The target is an acyl-CoA dehydratase activase-related protein from Eggerthella.

Target sequence: MASPGFPLRAAADGPRRIGMPRALLHYRYGTLWTTFFEALGCDVVLSDPTDRSTVAHGDALSNDECCLASKIYLGHVASLVDSDACDAVFVPSIANVGRRRGFCTKFQALPDLVANTFADQRIEVLSCLANEVDEHKSMKDALIELATQRYTGPREAKRAWKAAARAQEQAERAATLRQTRALSQLEA

Starting minibinder sequence: MTDEQIKAFVEEVLQGPDKEKGFKFLEKNPEVLKRIKGEIAVLVEDIAMGYGSEIAKKIVEYLQQ

Predicted structure:
Amino acid sequence: MASPGFPLRAAADGPRRIGMPRALLHYRYGTLWTTFFEALGCDVVLSDPTDRSTVAHGDALSNDECCLASKIYLGHVASLVDSDACDAVFVPSIANVGRRRGFCTKFQALPDLVANTFADQRIEVLSCLANEVDEHKSMKDALIELATQRYTGPREAKRAWKAAARAQEQAERAATLRQTRALSQLEA
Amino acid sequence: MTDEQIKAFVEEVLQGPDKEKGFKFLEKNPEVLKRIKGEIAVLVEDIAMGYGSEIAKKIVEYLQQ
Repeated sequence: MASPGFPLRAAADGPRRIGMPRALLHYRYGTLWTTFFEALGCDVVLSDPTDRSTVAHGDALSNDECCLASKIYLGHVASLVDSDACDAVFVPSIANVGRRRGFCTKFQALPDLVANTFADQRIEVLSCLANEVDEHKSMKDALIELATQRYTGPREAKRAWKAAARAQEQAERAATLRQTRALSQLEA
Repeated sequence: MTDEQIKAFVEEVLQGPDKEKGFKFLEKNPEVLKRIKGEIAVLVEDIAMGYGSEIAKKIVEYLQQ
């Protein structure tokens, strides 16, 4: 929810060029997130697919306690920062949504990890909190709230969500057909 | 399987919406799992950690040994 003392829709101050780390939950929700920000008028920049250089860059930015998932994520963020193509990186805090209940402290801590690691850079960490169990806040609620706070009015934020949800569903149907075909060929 | 077939499996099956089917395929076909090395292994680990099911965790543990 909005902080006390924050102006009521006085300014749409959200960053326009949004970097998207192509890692972890992006593999599930990437179309949803991309379409959402595009519907708000943003330009979305995806990092390149994960490879060994991604890990190497993340390893250089982290300590020995940092797990592989975090190193990969930091590597993606580093490439987006180095590109100078974005004003912010989207790093949501997601737990306990849909079928992922009780999952992954790592996903909740990613915004803080990124903010700390890149504190000396001028990039903004654009985030929201989705946790249906502990916060009673779905991803839909979290994204609409973010949009309403930073980009547009409530009606337009809901329209952006609907467009994104539709795009995500369409992408999942297309990907399901490809997946089914590929599995059938392997099992034949 | 060829390297091209492994790459296609990762792109079309593991990145598909039903990730459980992809990871179950690997569990049932250890000879395929043994072929997942190098750059492809890093990508498969990333996908598996993002999905986070019990079978995906077992796959990650195997790939990290």

All structures and binding effects described here are computed predictions, and none has been measured.

## Mutant 1: K19M

K19M replaces a lysine in the binder's second helix that only grazes target Y27 and Q179. Predicted binding rises, and this mutant becomes the best design so far. M19 rests against Y27, and binder V13, Q15 and V42 gain contact with target A182, Y27 and T50, respectively. An uncharged, flexible side chain probably suits the tyrosine ring better than lysine does.

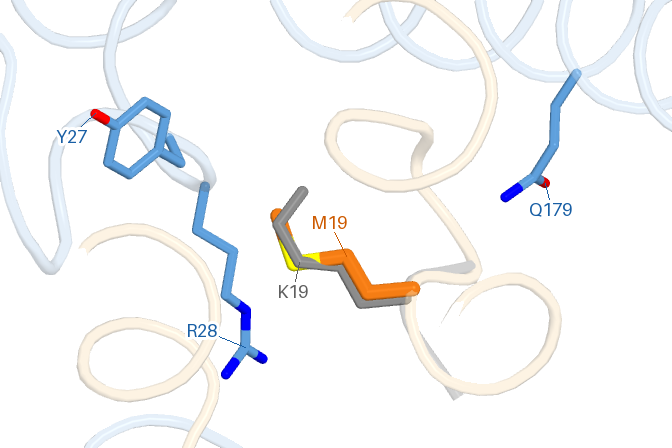
K19M beside target Y27, R28 and Q179, with the old side chain gray, the new one orange and target residues blue. Only one of the repeated predictions is pictured each time, with dashes for its possible hydrogen bonds; the text goes by what most predictions agree on, which may be fewer bonds.

## Mutant 2: D46N

Binder D46, in the fourth helix, lies against target A23, Y27, T50 and I72 and hydrogen-bonds to Y27, T50 and the L24 backbone. For the D46N variant, predicted binding strength shrinks sharply, so the edit is dropped. Asparagine keeps the backbone bond but loses those to Y27 and T50. These hydroxyl-bearing residues seem to favor a charged acceptor over a neutral amide.

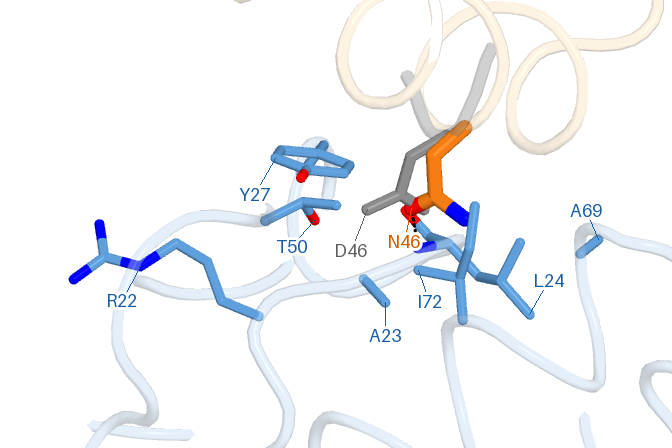
D46N among target A23, L24, Y27, T50 and I72.

## Mutant 3: A48V

Binder A48, also in the fourth helix, just brushes target F103. Once A48V is introduced, the binder is predicted to be neither tighter nor weaker, and alanine stays. Valine makes no lasting target contact, so its extra bulk apparently finds nothing to cover.

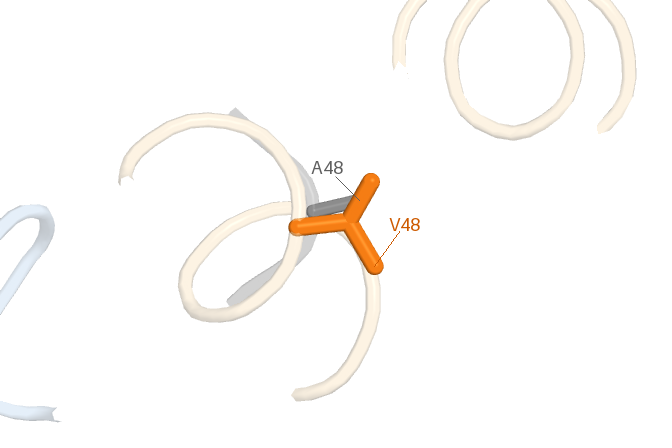
A48V, with no target residue near enough to be drawn.

## Mutant 4: L43F

Binder L43 sits at the fringe of target Y27 and T50. L43F yields a binder predicted to grip less firmly than the best design so far, and it is set aside. Phenylalanine reaches both residues, but binder Q15 loses Y27 and V42 loses T50. The ring may make its own contacts at its neighbors' expense.

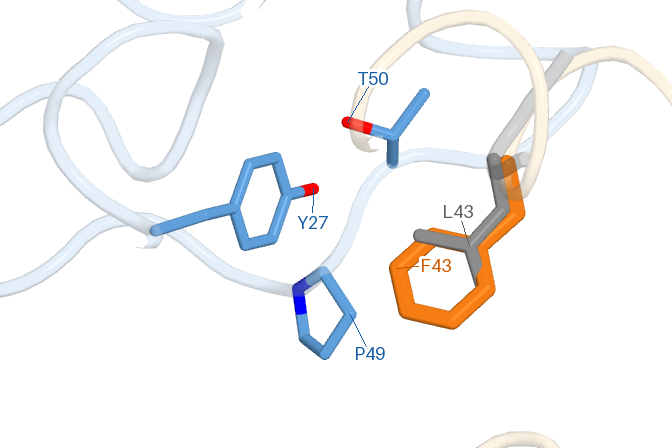
L43F next to target Y27, P49 and T50.

## Mutant 5: D46E

D46E lengthens the binder aspartate that bonds to target Y27, T50 and the L24 backbone. Predicted binding drops steeply, and the edit is discarded. Glutamate still bonds to Y27 and T50, but loses the backbone bond and the close fit against T50, while binder V42 parts from target T50 and D51. Charge alone seems insufficient, since the site also appears to select for length.

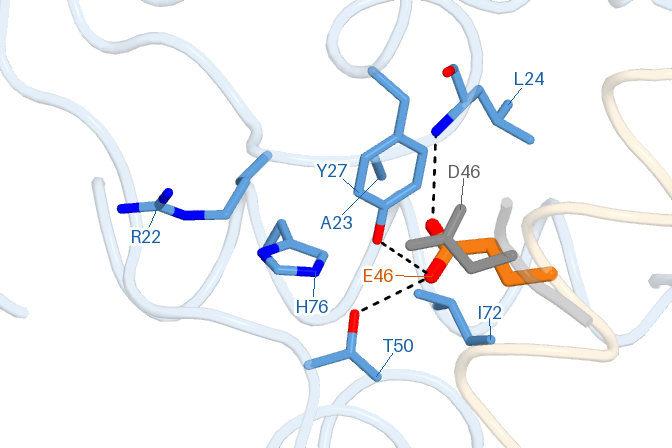
D46E among target A23, L24, Y27, T50 and I72.

## Mutant 6: Q15E

Binder Q15, in the first helix, leans on target Y27. For the Q15E variant, computed binding strength shrinks, so glutamine is retained. Glutamate has no stable target contact, and binder V13 and P17 lose target A182 and T176. A carboxylate is costlier than an amide to pull out of water, which may keep it off the ring.

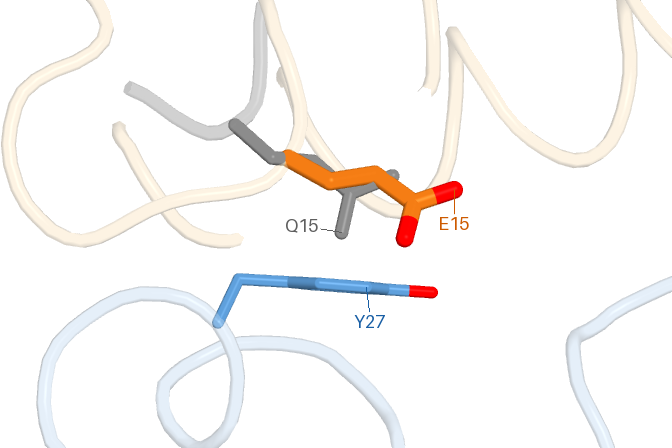
Q15E near target Y27.

## Mutant 7: E12T

Binder E12, in the first helix, lightly touches target R178, Q179 and A182; in the starting design it forms a salt bridge with R178. Once E12T is introduced, the binder is predicted to be weaker, and the edit is not kept. Threonine skims the same residues, so its contacts explain little. Losing a negative charge near the arginine is a plausible cause.

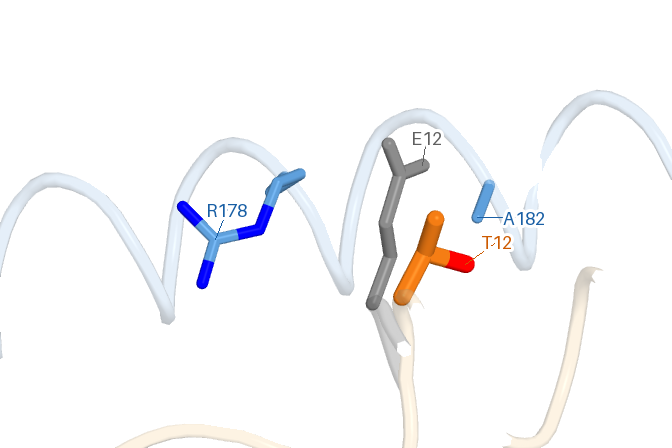
E12T beside target R178 and A182.

## Mutant 8: E45G

Binder E45, in the fourth helix, rests against target L68. E45G yields a binder expected to grip far less firmly than the best design so far, which stands. Glycine has no side chain to cover the leucine, and binder M19 and V42 lose target Y27 and T50. Its flexibility may also unsettle the helix that presents D46.

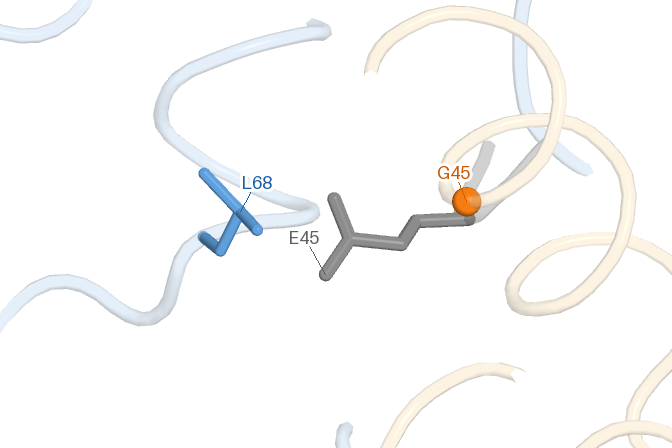
E45G beside target L68.

## Mutant 9: E45I

E45I puts a branched hydrocarbon in place of the binder glutamate lying against target L68. Predicted binding drops, though less than with glycine, and E45 remains. Isoleucine preserves the L68 contact, which may account for the smaller loss. Glutamate probably adds something more, such as its charge or its better fit to a helical backbone.

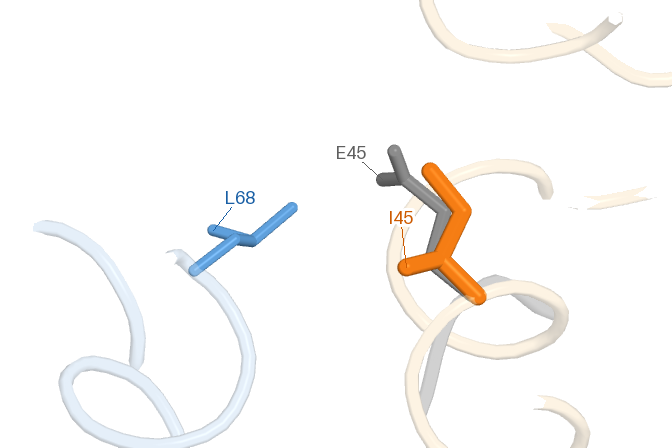
E45I beside target L68.

## Mutant 10: E12Y

E12Y swaps the binder glutamate at the edge of target R178, Q179 and A182 for an aromatic residue. For this variant, modelled binding strength shrinks, and the edit is left behind. Tyrosine settles against R178, but binder M19 loses target Y27. As with threonine, the missing negative charge may be the cost, and closer contact does not repay it.

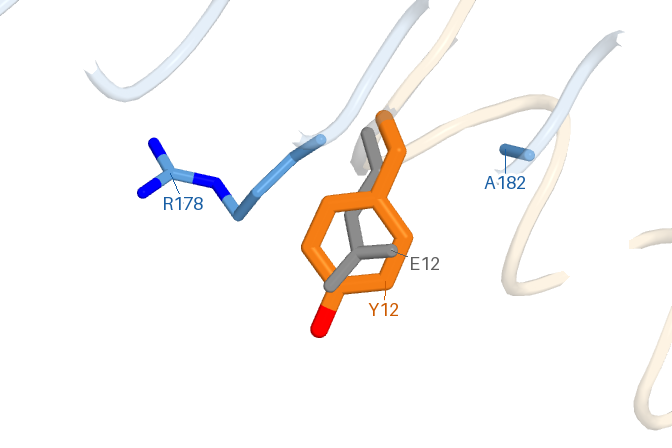
E12Y beside target R178 and A182.

## Mutant 11: D46L

D46L makes a nonpolar position of the binder aspartate bonded to target L24, Y27 and T50. Once it is introduced, the binder is predicted to be much weaker, so D46 stays. Leucine touches target L24, A69 and I72 but forms no hydrogen bonds. Despite its hydrophobic walls, this site probably holds polar groups that need a partner.

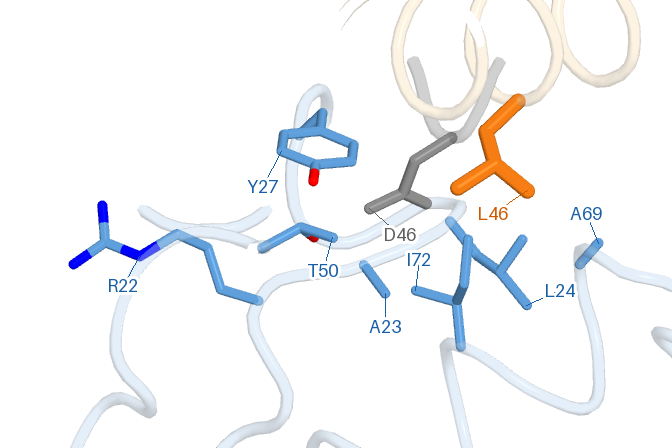
D46L among target L24, Y27, T50, A69 and I72.

## Mutant 12: I47E

Binder I47, in the fourth helix, lies against target Y27. I47E yields a binder predicted to grip less firmly than the best design so far, and it goes no further. Glutamate still meets Y27, but binder Q15 and M19 both lose it. A charge likely disturbs the largely nonpolar cluster around the ring.

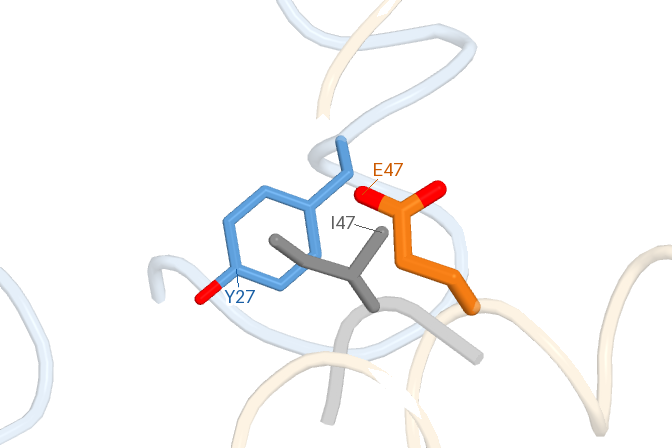
I47E next to target Y27.

## Mutant 13: G50F

Binder G50, in the fourth helix, makes only glancing contact with target L24 and L25. Given G50F, predicted binding rises, and K19M/G50F becomes the best design so far. F50 nestles against L24, L25 and Y27, apparently covering a hydrophobic patch that glycine leaves bare. The gain comes even though binder M19 loses Y27 and V13 loses target A182.

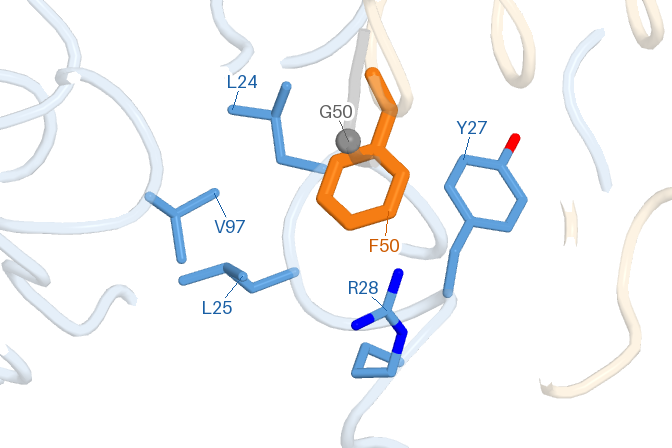
G50F against target L24, L25 and Y27, with R28 and V97 nearby.

## Mutant 14: D46N with F50 present

D46N is now made in K19M/G50F, where binder D46 bonds to target Y27 and T50 and also touches I72. For this variant, predicted binding strength shrinks greatly, and the aspartate is kept. N46 only skirts L24, Y27, A69 and I72, and binder F50 loses Y27. The added hydrophobic contact evidently cannot replace the carboxylate's bonds and may partly depend on them.

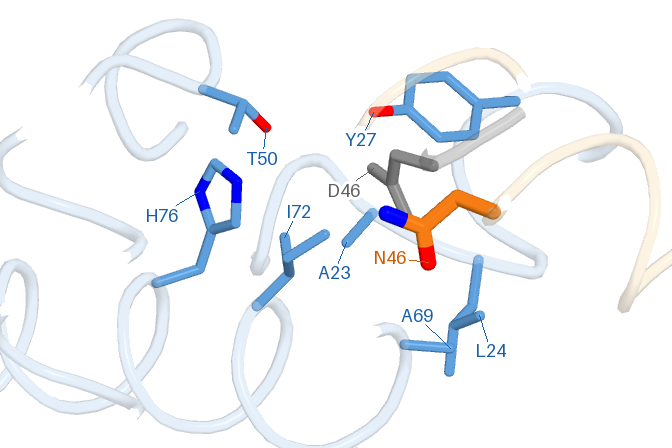
D46N among target L24, Y27, T50, A69 and I72.

## Mutant 15: V42W

Binder V42, one helical turn from D46, sits against target D51. Once V42W is introduced, the binder is predicted to be far weaker, and valine remains. Tryptophan reaches target V55, while binder D46 loses both its hydrogen bond and its close contact with target T50. The large ring probably pries the aspartate away from that partner.

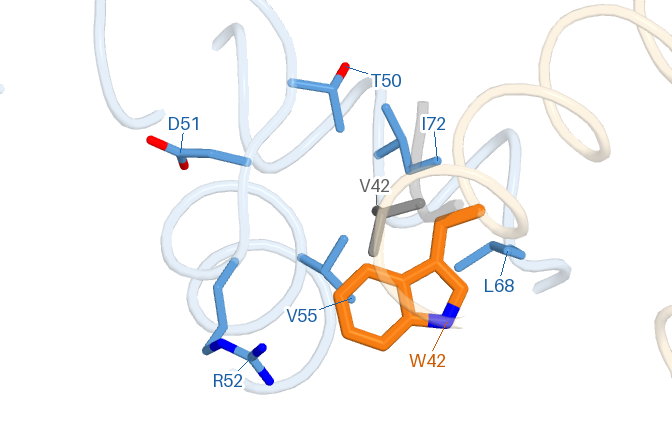
V42W near target T50, D51, R52 and V55.

## Mutant 16: L43A

L43A trims the binder leucine that borders target Y27 and T50. It yields a binder expected to grip much less firmly than the best design so far, so it is passed over. Alanine keeps only a faint touch on T50, a change too small to explain the loss. Since phenylalanine also fares worse, leucine may be the size that best supports the surrounding side chains.

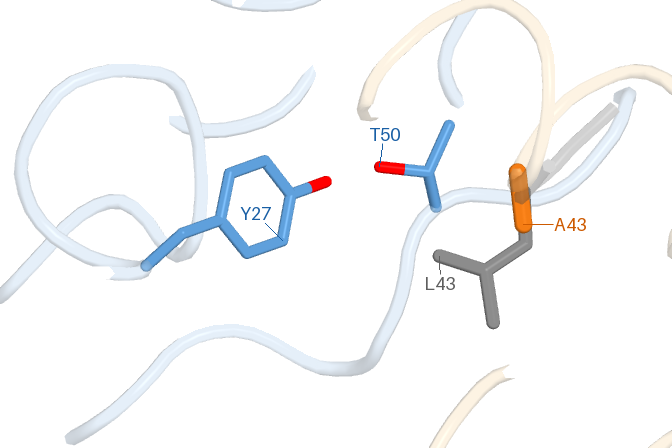
L43A next to target Y27 and T50.

## Mutant 17: M49L

Binder M49, in the fourth helix, covers target L68 and A69. Given M49L, predicted binding stays about level, and the design keeps methionine. Leucine holds on to L68 but not A69, suggesting that a nonpolar contact with L68 is the more useful part.

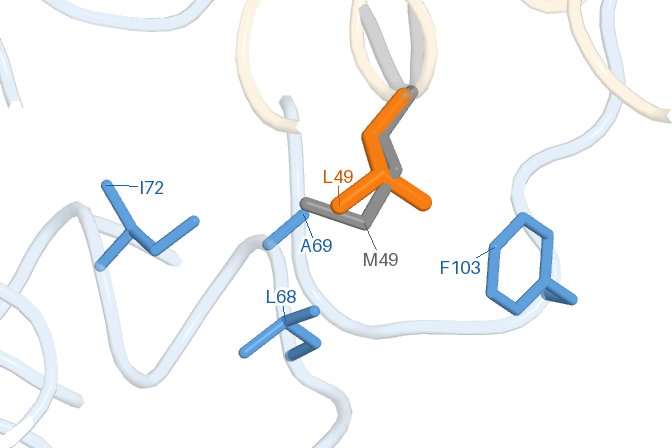
M49L near target L68, A69, I72 and F103.

## Mutant 18: V13N

Binder V13, in the first helix, presses against target L183, and its backbone hydrogen-bonds to Q179. For the V13N variant, predicted binding strength shrinks drastically, and the edit is not adopted. The mutant cannot be placed reliably on the target, so its contacts are unknown. A polar amide may be a poor partner for L183 or may disturb the binder's own fold.

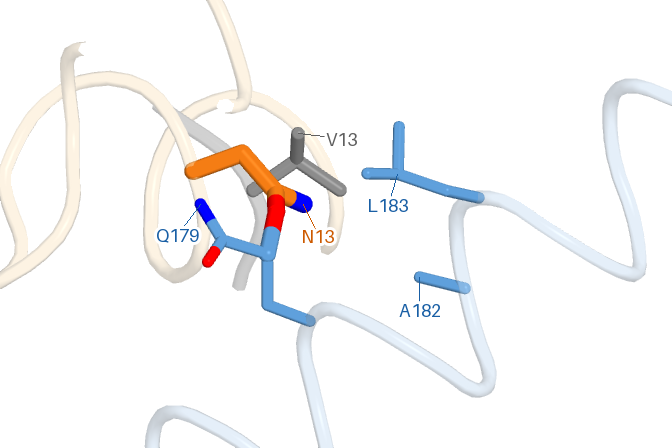
V13N near target Q179, A182 and L183.

## The resulting design

The best design overall is K19M/G50F. It is predicted to bind far better than the starting design, and its interface is modelled with confidence.

Final sequence: MTDEQIKAFVEEVLQGPDMEKGFKFLEKNPEVLKRIKGEIAVLVEDIAMFYGSEIAKKIVEYLQQ

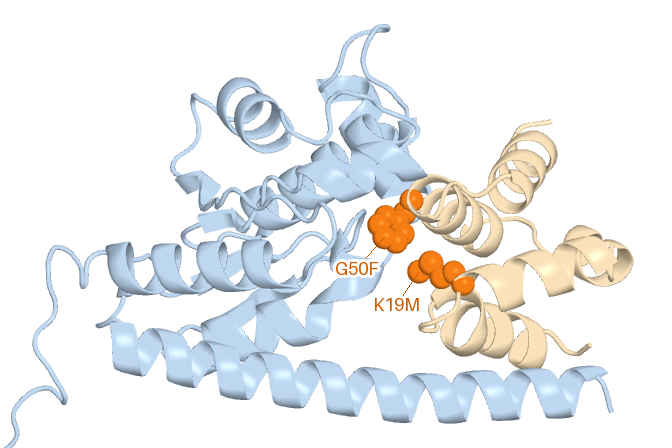
The final complex, with the target pale blue, the binder pale orange and the side chains that differ from the start as orange spheres.

The predictions favor a binder that engages two regions of the target. The first centers on target Y27 and T50 and calls for aspartate at binder position 46, where an amide, a longer acid and a hydrocarbon all fare far worse. Around it, the favored binder residues are a compact V42, a medium-sized L43, a nonpolar I47, and F50 over target L24, L25 and Y27. Target L68 is best met by glutamate at binder position 45 and either methionine or leucine at 49. Methionine is preferred to lysine at 19, although its contact with Y27 does not persist in the final design.

The second region is the target helix running from E172 to L186. Here the predictions favor a nonpolar binder V13 against L183 and an acidic E12 near R178. Binder M1, F9, P17, D18, K21 and F25 also contact this helix, but their preferences are untested.

The predictions argue against negative charges at binder positions 15 and 47, glycine at 45, a bulky ring at 42, alanine or phenylalanine at 43, and asparagine at 13. Added bulk is favored where it covers bare hydrophobic surface, and disfavored where it appears to displace neighboring contacts.